# Nanobody substitutions against a Methanobacterium DUF2769 protein

The target is a DUF2769 domain-containing protein from Methanobacterium, possibly just one domain of it. Its site combines helices and loops, with hydrophobic side chains among lysines and acidic residues.

Target sequence: MGKVDYTLENMLKCTCGKCPVQSYNACFKERTGKIQKMEAKGVDTVSLLEPEEFPWLYCATCKATCSNFSFEEECVCKDCDVWKENDLKENNPTKYYCRDGKAR

Starting nanobody (VHH), 122 residues: QVQLQESGGGLVQPGGSLRLSCSASGSTSNIRLMGWYRQALGKQRELVANIINGLLTRYIDSVKGRFTISRDNAKNMVYLQMNSLKPEDTAVYFCNAISLNSDRVGVLDNYWGQGTQVTVSS

Folding the sequences together gives this model.
Amino acid sequence: MGKVDYTLENMLKCTCGKCPVQSYNACFKERTGKIQKMEAKGVDTVSLLEPEEFPWLYCATCKATCSNFSFEEECVCKDCDVWKENDLKENNPTKYYCRDGKAR
Amino acid sequence: QVQLQESGGGLVQPGGSLRLSCSASGSTSNIRLMGWYRQALGKQRELVANIINGLLTRYIDSVKGRFTISRDNAKNMVYLQMNSLKPEDTAVYFCNAISLNSDRVGVLDNYWGQGTQVTVSS
Repeated sequence: MGKVDYTLENMLKCTCGKCPVQSYNACFKERTGKIQKMEAKGVDTVSLLEPEEFPWLYCATCKATCSNFSFEEECVCKDCDVWKENDLKENNPTKYYCRDGKAR
Repeated sequence: QVQLQESGGGLVQPGGSLRLSCSASGSTSNIRLMGWYRQALGKQRELVANIINGLLTRYIDSVKGRFTISRDNAKNMVYLQMNSLKPEDTAVYFCNAISLNSDRVGVLDNYWGQGTQVTVSS
């Protein structure tokens, strides 16, 4: 019973892939690299992988499994349409879903 | 605004291959999805494949294993490699892009190319 739905529309609006908290992280880069290799070979990654294996839309799924993110960097949730549409500024947590888990 | 240009369509025998290309130009920085739809004569336009956020691929069941969508990350190009073509693949193929609207919260803009004909016949 999450506050944000895991949908294609929300996936398209999500800004986490460009967030400086995770975008320079080695684990994040390795994970996205594996996904990119699968896609280069024609693998249907959306059908094959669970939602929790994708490095975005954490507000709808769960906290990231990569460690050592740069939480001193500014989280970009305030610029995200998913965050705005779901009134997450009133939520607990209000940001850093990659650290703190999905919006509840 | 985004402009889409398809190429690579043509006539091919059953079992043959074609590679479609789509170039996106204009305000491309907010493109979140690129993909291919097709429309056979007398039928509704249907999804074939798309690539989401430059990372995730999706295919309809009838093309899985035969078609491969791919993206050139540097150039906003998307490709559709079509192998083992069948007469039922005959259609006009349209490139599609979905972009995040930077001015209106929650709005996604939808862009289409003019289409390229693929004909598979013996």

All structures and binding outcomes here are computed predictions, and none has been tested experimentally. Numbering is sequential along each chain, with no antibody scheme. Each trial makes substitutions in the template, the best binder so far, and is compared with it.

## The binding loops and the target's helices

Trial 1 makes Y59W and G106L. In CDR2, Y59 rests on target G42 and D44; in CDR3, the G106 backbone hydrogen-bonds to target K13, D81 and E85. Is predicted binding preserved? No, it is greatly reduced, and no reliable pose emerges. Leucine may crowd a close backbone approach, though the larger ring at 59 could also contribute.

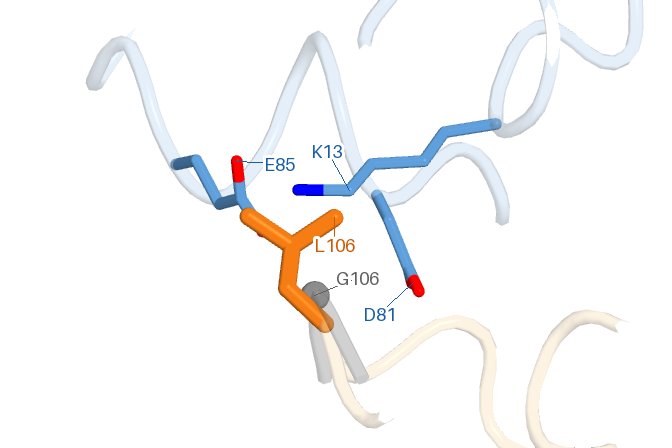
G106L is overlaid on the template's pose near target K13, D81 and E85, with the old side chain gray, the new orange and target residues blue. Only one of the repeated predictions is pictured each time, with dashes for its possible hydrogen bonds; the text follows the consensus of the predictions, so the two can differ.

Trial 2 makes S29P and T57V. S29 in CDR1 grazes target K18, while T57 in CDR2 lies against target E39 and hydrogen-bonds to E39, V43 and T45. Does the pair reduce predicted affinity? Yes, sharply, leaving the binder's placement uncertain. Proline may distort CDR1, but its effect cannot be separated from valine's.

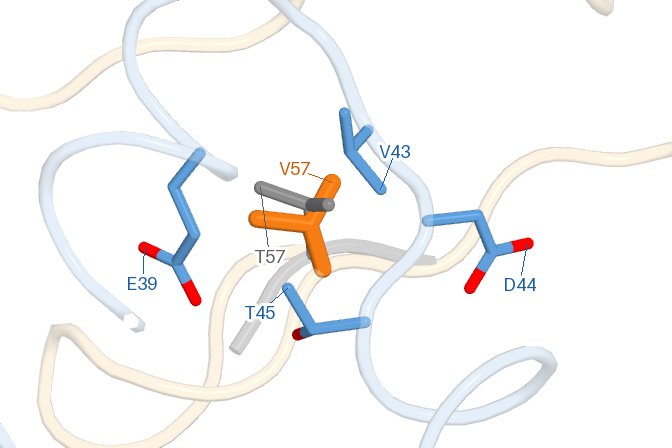
T57V is overlaid near target E39, V43, D44 and T45.

Trial 3 pairs G54W with T57N. G54 only brushes target E39, which T57 contacts alongside V43 and T45. What does this do to predicted binding? It strengthens it, and the variant becomes the template. W54 reaches target G17, and N57 keeps the E39 contacts while giving up the others. Binder R32 gains a bond to the target's K13 backbone, and binder L55 meets target P55. Added packing may help, though neither substitution is tested alone.

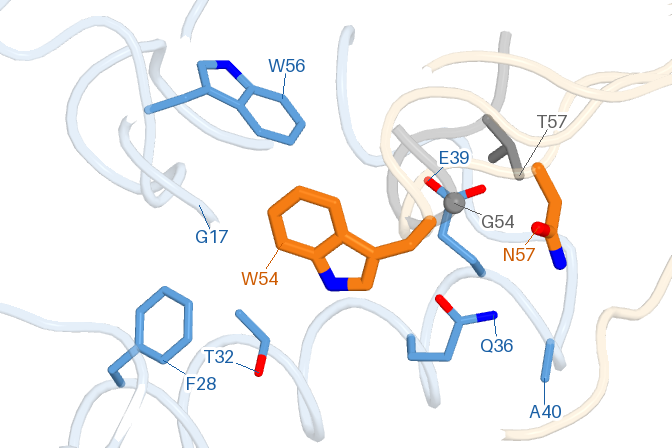
G54W and T57N appear with target G17, Q36, E39 and W56.

## CDR2 and the surfaces around target W56 and L12

Trial 4 makes L55G and L100M. L55 nestles among target T32, I35, Q36, P55 and W56, and L100 in CDR3 leans on target K13. Is the pair expected to enhance or reduce affinity? It is expected to reduce it greatly, with no dependable pose. Glycine probably leaves a largely nonpolar pocket empty, a more drastic change than methionine for leucine.

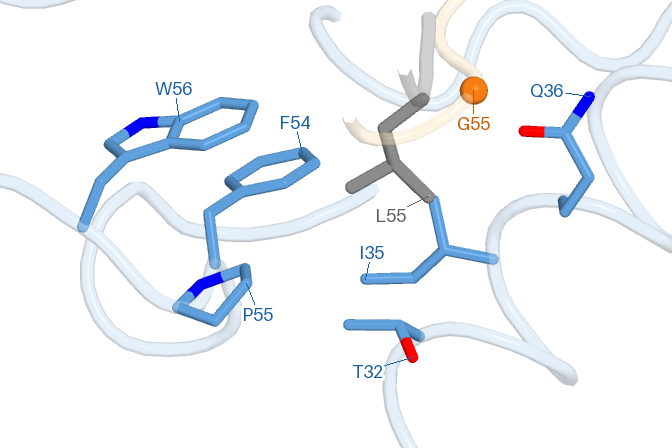
L55G is overlaid among target T32, I35, Q36, P55 and W56.

Trial 5 combines N30D and L55Y. N30 skims target K18, and L55 fills the pocket beside target I35 and W56. Does this variant retain less predicted affinity than the template? Yes, far less, and its position is unresolved. Tyrosine may be too long and flat for the pocket, although the new charge at 30 could matter too.

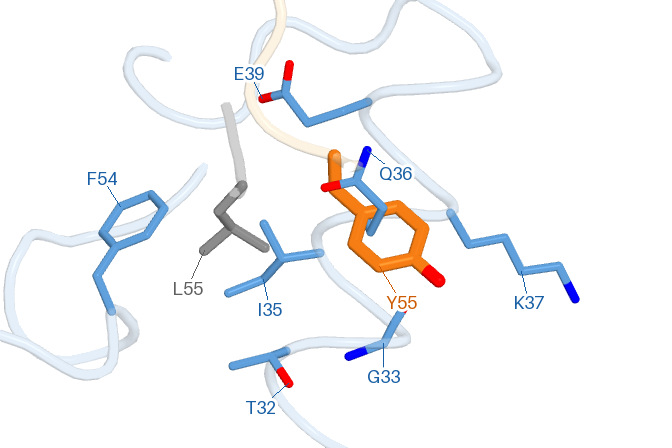
L55Y is overlaid near target T32, I35, Q36 and F54.

Trial 6 makes R32V and I52S. R32 in CDR1 lies along target L12 and hydrogen-bonds to the backbone of L12, K13 and C14; I52 touches target L8. Does the variant lose predicted affinity? Yes, a great deal, with no credible complex. Valine cannot supply arginine's side-chain hydrogen bonds and serine offers little nonpolar surface, so either could be responsible.

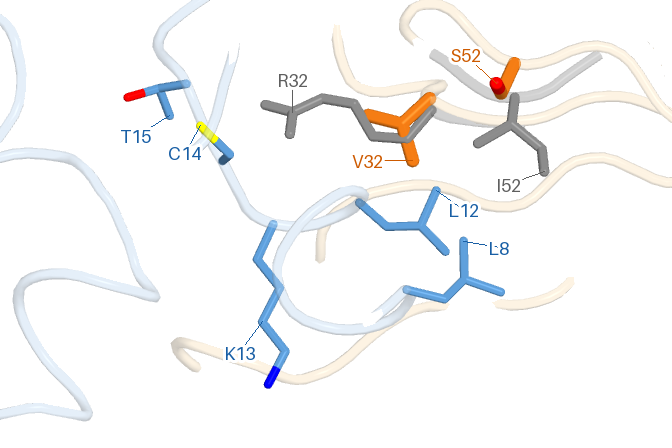
R32V and I52S are overlaid near target L8, L12, K13 and C14.

Trial 7 makes L33E and L55N. L33 sits against target L12, and L55 occupies the pocket by target W56. Is modelled binding preserved? No, it falls steeply, and no pose is trustworthy. Both substitutions put polar groups against hydrophobic surface, where they probably shed water without finding replacement partners.

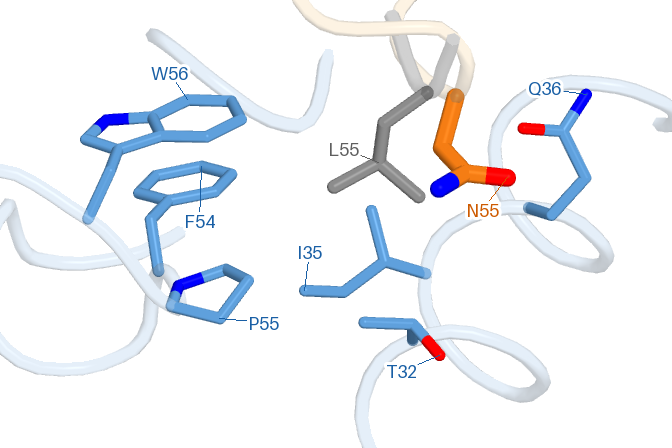
L55N is overlaid among target I35, Q36, P55 and W56.

## Around target E39, D81 and K84

Trial 8 makes N57L and D103Y. N57 rests on target E39 and bonds to it through its own backbone; D103 in CDR3 has no lasting target contact. Does the pair reduce predicted affinity? No, it raises it, and both substitutions enter the template. L57 keeps the same contacts, and Y103 still finds no steady partner. Binder W54 reaches target P55 and binder R58 forms a salt bridge with target E39, while G106 loses its bond to target E85. Leucine may suit the nonpolar stem of E39, but the credit cannot be divided.

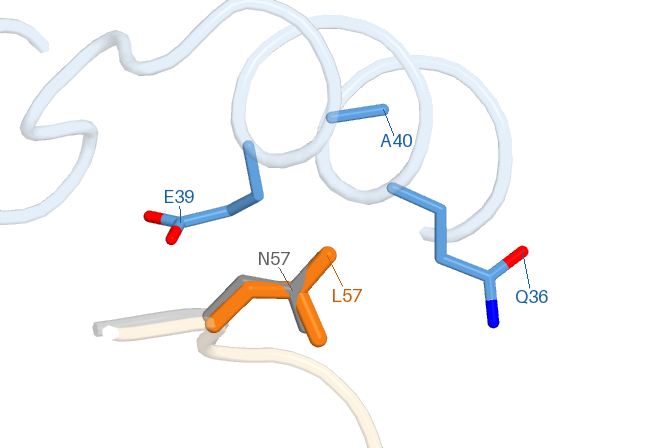
N57L appears beside target Q36, E39 and A40.

Trial 9 makes R32L and V105E. R32 bonds to the target backbone at L12 and C14 but lies near the like charge of target K18. V105 rests on target D81 and K84. What does the pair do to predicted binding? It weakens it severely, leaving no convincing pose. Any relief from repulsion seems outweighed by lost hydrogen bonds, by an acid placed near target D81, or by both.

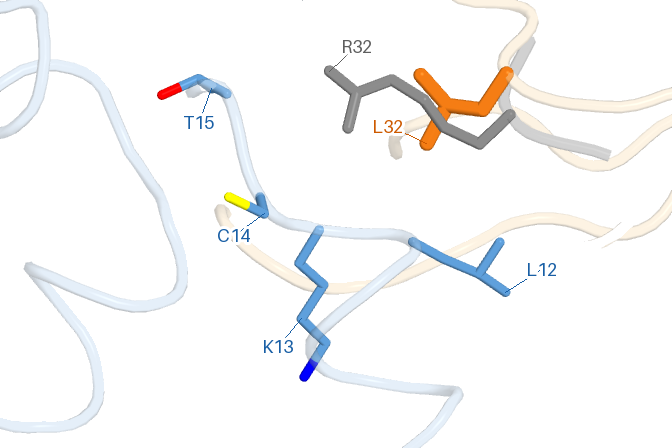
R32L is overlaid near target L12, K13, C14 and T15.

Trial 10 makes L57R and G106H. L57 contacts target E39, and the G106 backbone bonds to target K13 and D81. Is this expected to enhance or reduce affinity? A large reduction is expected. R57 does form a salt bridge with E39, but binder R58 loses its own. H106 touches target K84 and bonds to E85 while losing K13. Binder I98 gains target L12, as S29 loses target K18 and W54 loses target P55. The new polar contacts may come at the cost of the overall fit.

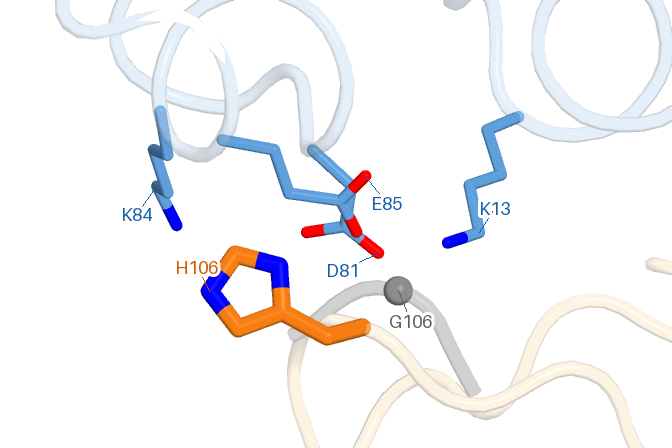
G106H appears with target K13, D81, K84 and E85.

Trial 11 combines R32Y and G106K. R32 bonds to the target's L12 and C14 backbone, and G106 to target K13 and D81. Does this variant retain less predicted affinity than the template? Yes, much less, and it cannot be placed reliably. Tyrosine probably cannot reproduce arginine's bonds, and lysine may be too bulky at 106 despite the nearby acids.

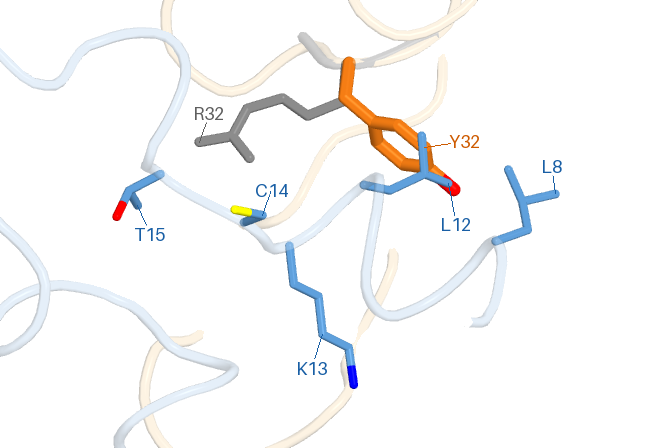
R32Y is overlaid near target L8, L12, K13 and C14.

Trial 12 makes V105P and G106S. V105 lies against target D81 and K84, and G106 bonds to target K13 and D81. Is predicted affinity lost? Yes, heavily. S106 keeps those bonds and touches target E85, but P105 only grazes D81. Binder K64 gains a salt bridge to target D44 and I98 meets target L12, while S29 and W54 lose target K18 and P55. Poorer packing at 105 or a stiffer loop may explain the drop.

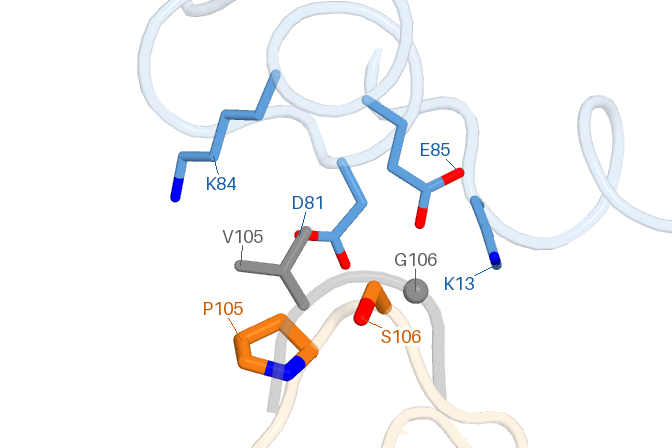
V105P and G106S appear with target K13, D81, K84 and E85.

## The target's V43–V46 stretch and the flanking contacts

Trial 13 makes S29D and L56A. The S29 backbone bonds to target K18, and L56 touches target E39, V46 and W56. Is predicted binding preserved? It is preserved and improved, giving a new template. D29 has no stable contact, while A56 sits against target F54 and W56. Binder L57 now bonds to the target's T45 backbone, and L33 reaches target L8. The L57 and R58 polar links to target E39 disappear, as does W54's contact with target P55. Alanine may let CDR2 settle closer, though D29 could contribute.

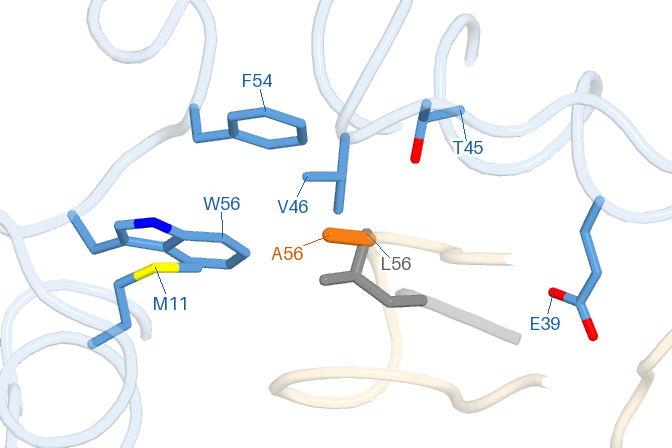
L56A appears with target E39, T45, V46, F54 and W56.

Trial 14 makes A56L and L57V. A56 touches target F54 and W56; L57 rests on target E39 and pairs backbone to backbone with T45 and V46. Does this reduce predicted affinity? Yes, it does. L56 adds target V46 and V57 keeps its predecessor's contacts, but binder Y59 loses its packing on target G42 and V43. This fits a preference for a small residue at 56, although valine may share responsibility.

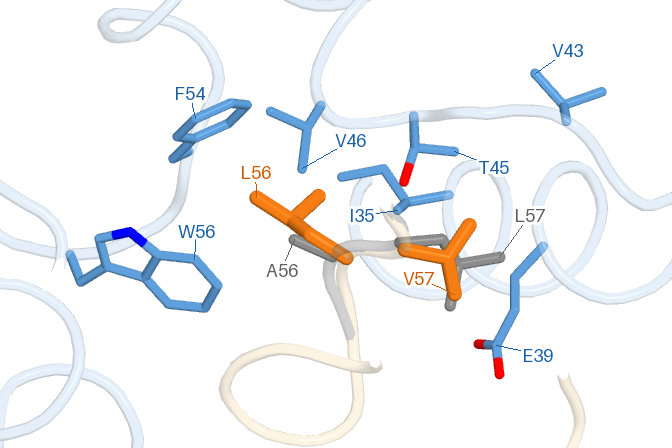
A56L and L57V appear with target E39, V43, T45, V46, F54 and W56.

Trial 15 makes Y59D and L108D. Y59 covers target G42, V43 and D44, with a backbone bond to D44. L108 in CDR3 lies across target E9, L12 and K13. What happens to predicted binding? It weakens drastically, with no reliable pose. Each aspartate removes packing surface and sits near a target acid, so repulsion is plausible at both positions.

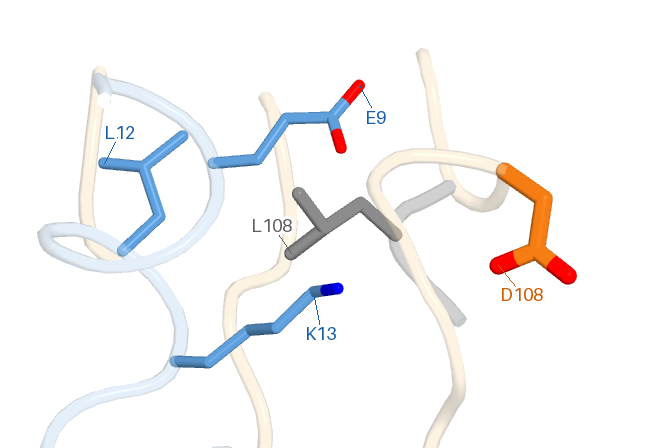
L108D is overlaid near target E9, L12 and K13.

Trial 16 makes N53Q and L57S. N53 bonds to the target's M11 backbone and touches target W56; L57 contacts target E39, T45 and V46. Is the pair expected to enhance or reduce affinity? Neither, and the template stays. Q53 adds a bond to the target's C14 backbone. S57 keeps the backbone pairing and trades E39 packing for bonds to target V43 and T45. Binder R32 gains the target's K13 backbone, while L33 loses target L8. The gains and losses may roughly cancel.

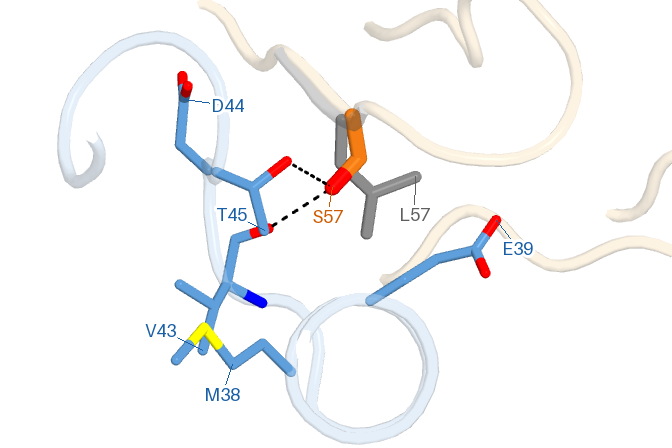
L57S appears with target E39, V43, D44 and T45.

Trial 17 makes L100T and L108F. Both leucines rest on target K13, and L108 also touches target E9 and L12. Does this variant retain less predicted affinity than the template? Yes, far less, with its placement in doubt. Threonine may be too short to cover the lysine's stem, or phenylalanine too bulky for the space at 108.

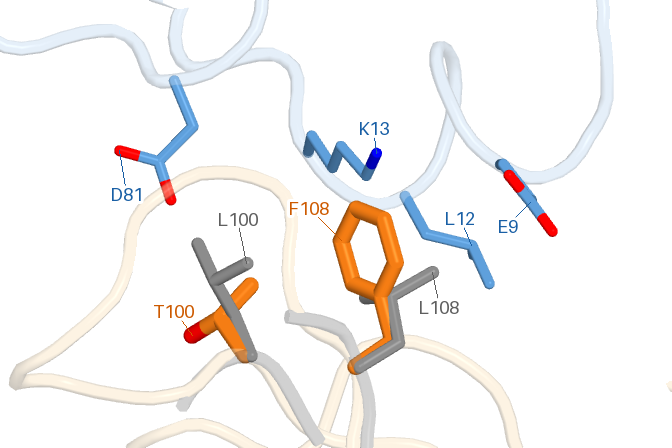
L100T and L108F are overlaid near target E9, L12, K13 and D81.

Trial 18 makes L55D and G106S. L55 fills the pocket by target I35 and W56, and G106 bonds to target K13 and D81. Does the variant lose predicted affinity? Yes, substantially, and no dependable complex forms in the model. Since S106 kept its bonds in trial 12, burying a charge at 55 seems the likelier cause of the unresolved pose.

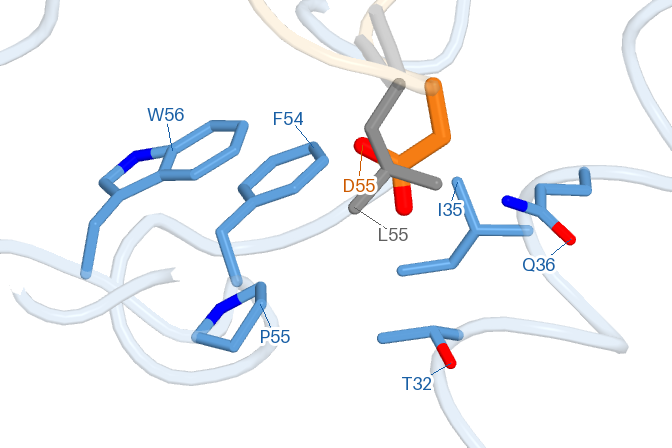
L55D is overlaid among target T32, I35, Q36, P55 and W56.

Trial 19 makes R32T and L108T. R32 bonds to the target's L12 and C14 backbone, and L108 spans target E9, L12 and K13. Is predicted binding preserved? No, it is greatly reduced, without a credible pose. Threonine probably lacks both arginine's reach and leucine's nonpolar surface.

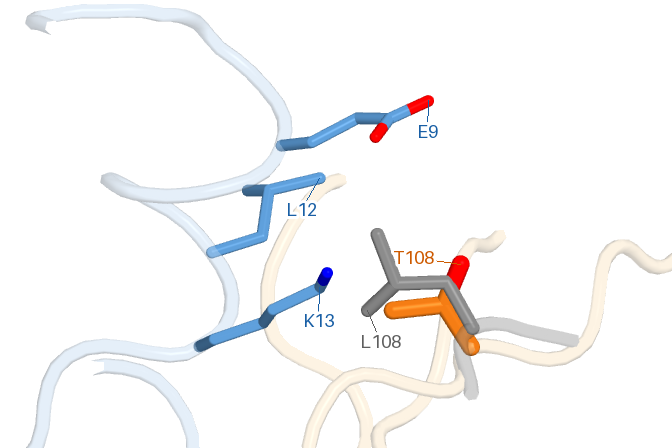
L108T is overlaid near target E9, L12 and K13.

## What this target wants from a binder

The best design comes from trial 13 and carries S29D, G54W, L56A, T57L and D103Y. Its predicted binding is far better than the starting nanobody's, and its interface is modelled with confidence.

Final sequence: QVQLQESGGGLVQPGGSLRLSCSASGSTDNIRLMGWYRQALGKQRELVANIINWLALRYIDSVKGRFTISRDNAKNMVYLQMNSLKPEDTAVYFCNAISLNSYRVGVLDNYWGQGTQVTVSS

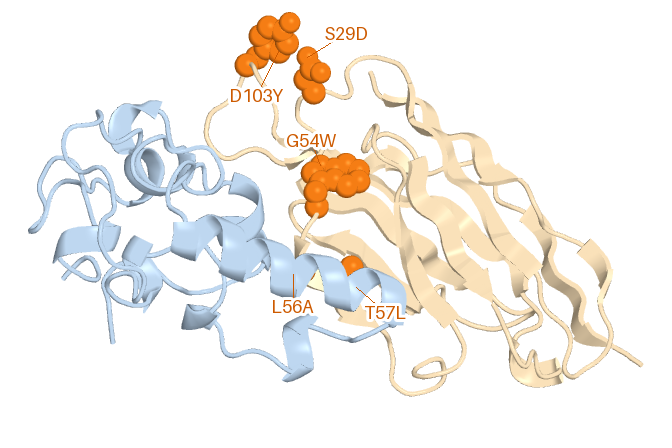
The final complex shows the target in pale blue, the binder in pale orange and side chains that differ from the start as orange spheres.

Because substitutions come in pairs, these preferences are inferences. The predictions favor arginine at binder position 32, bonding to the target backbone, and leucine at 55, filling the pocket by target I35 and W56. They favor aliphatic residues at 33, 52, 98, 100 and 108 over target L8, L12 and K13. Where CDR3 meets target D81, they favor valine at 105 and glycine at 106.

In CDR2, the favored arrangement has alanine at 56, backbone pairing from 57 to target T45 and V46, and tyrosine at 59 over target G42 to D44. Leucine at 57 and asparagine at 53 fare about as well as serine and glutamine together. Framework K64 and R71 add salt bridges to target D44 and E39, though neither position is varied. Binder D29, W54 and Y103 arrive in improved variants but are not among the final interface's main contacts.

The predictions disfavor replacing R32, L55, G106 or L108, putting charges on hydrophobic patches, and adding polar contacts at the expense of close fit.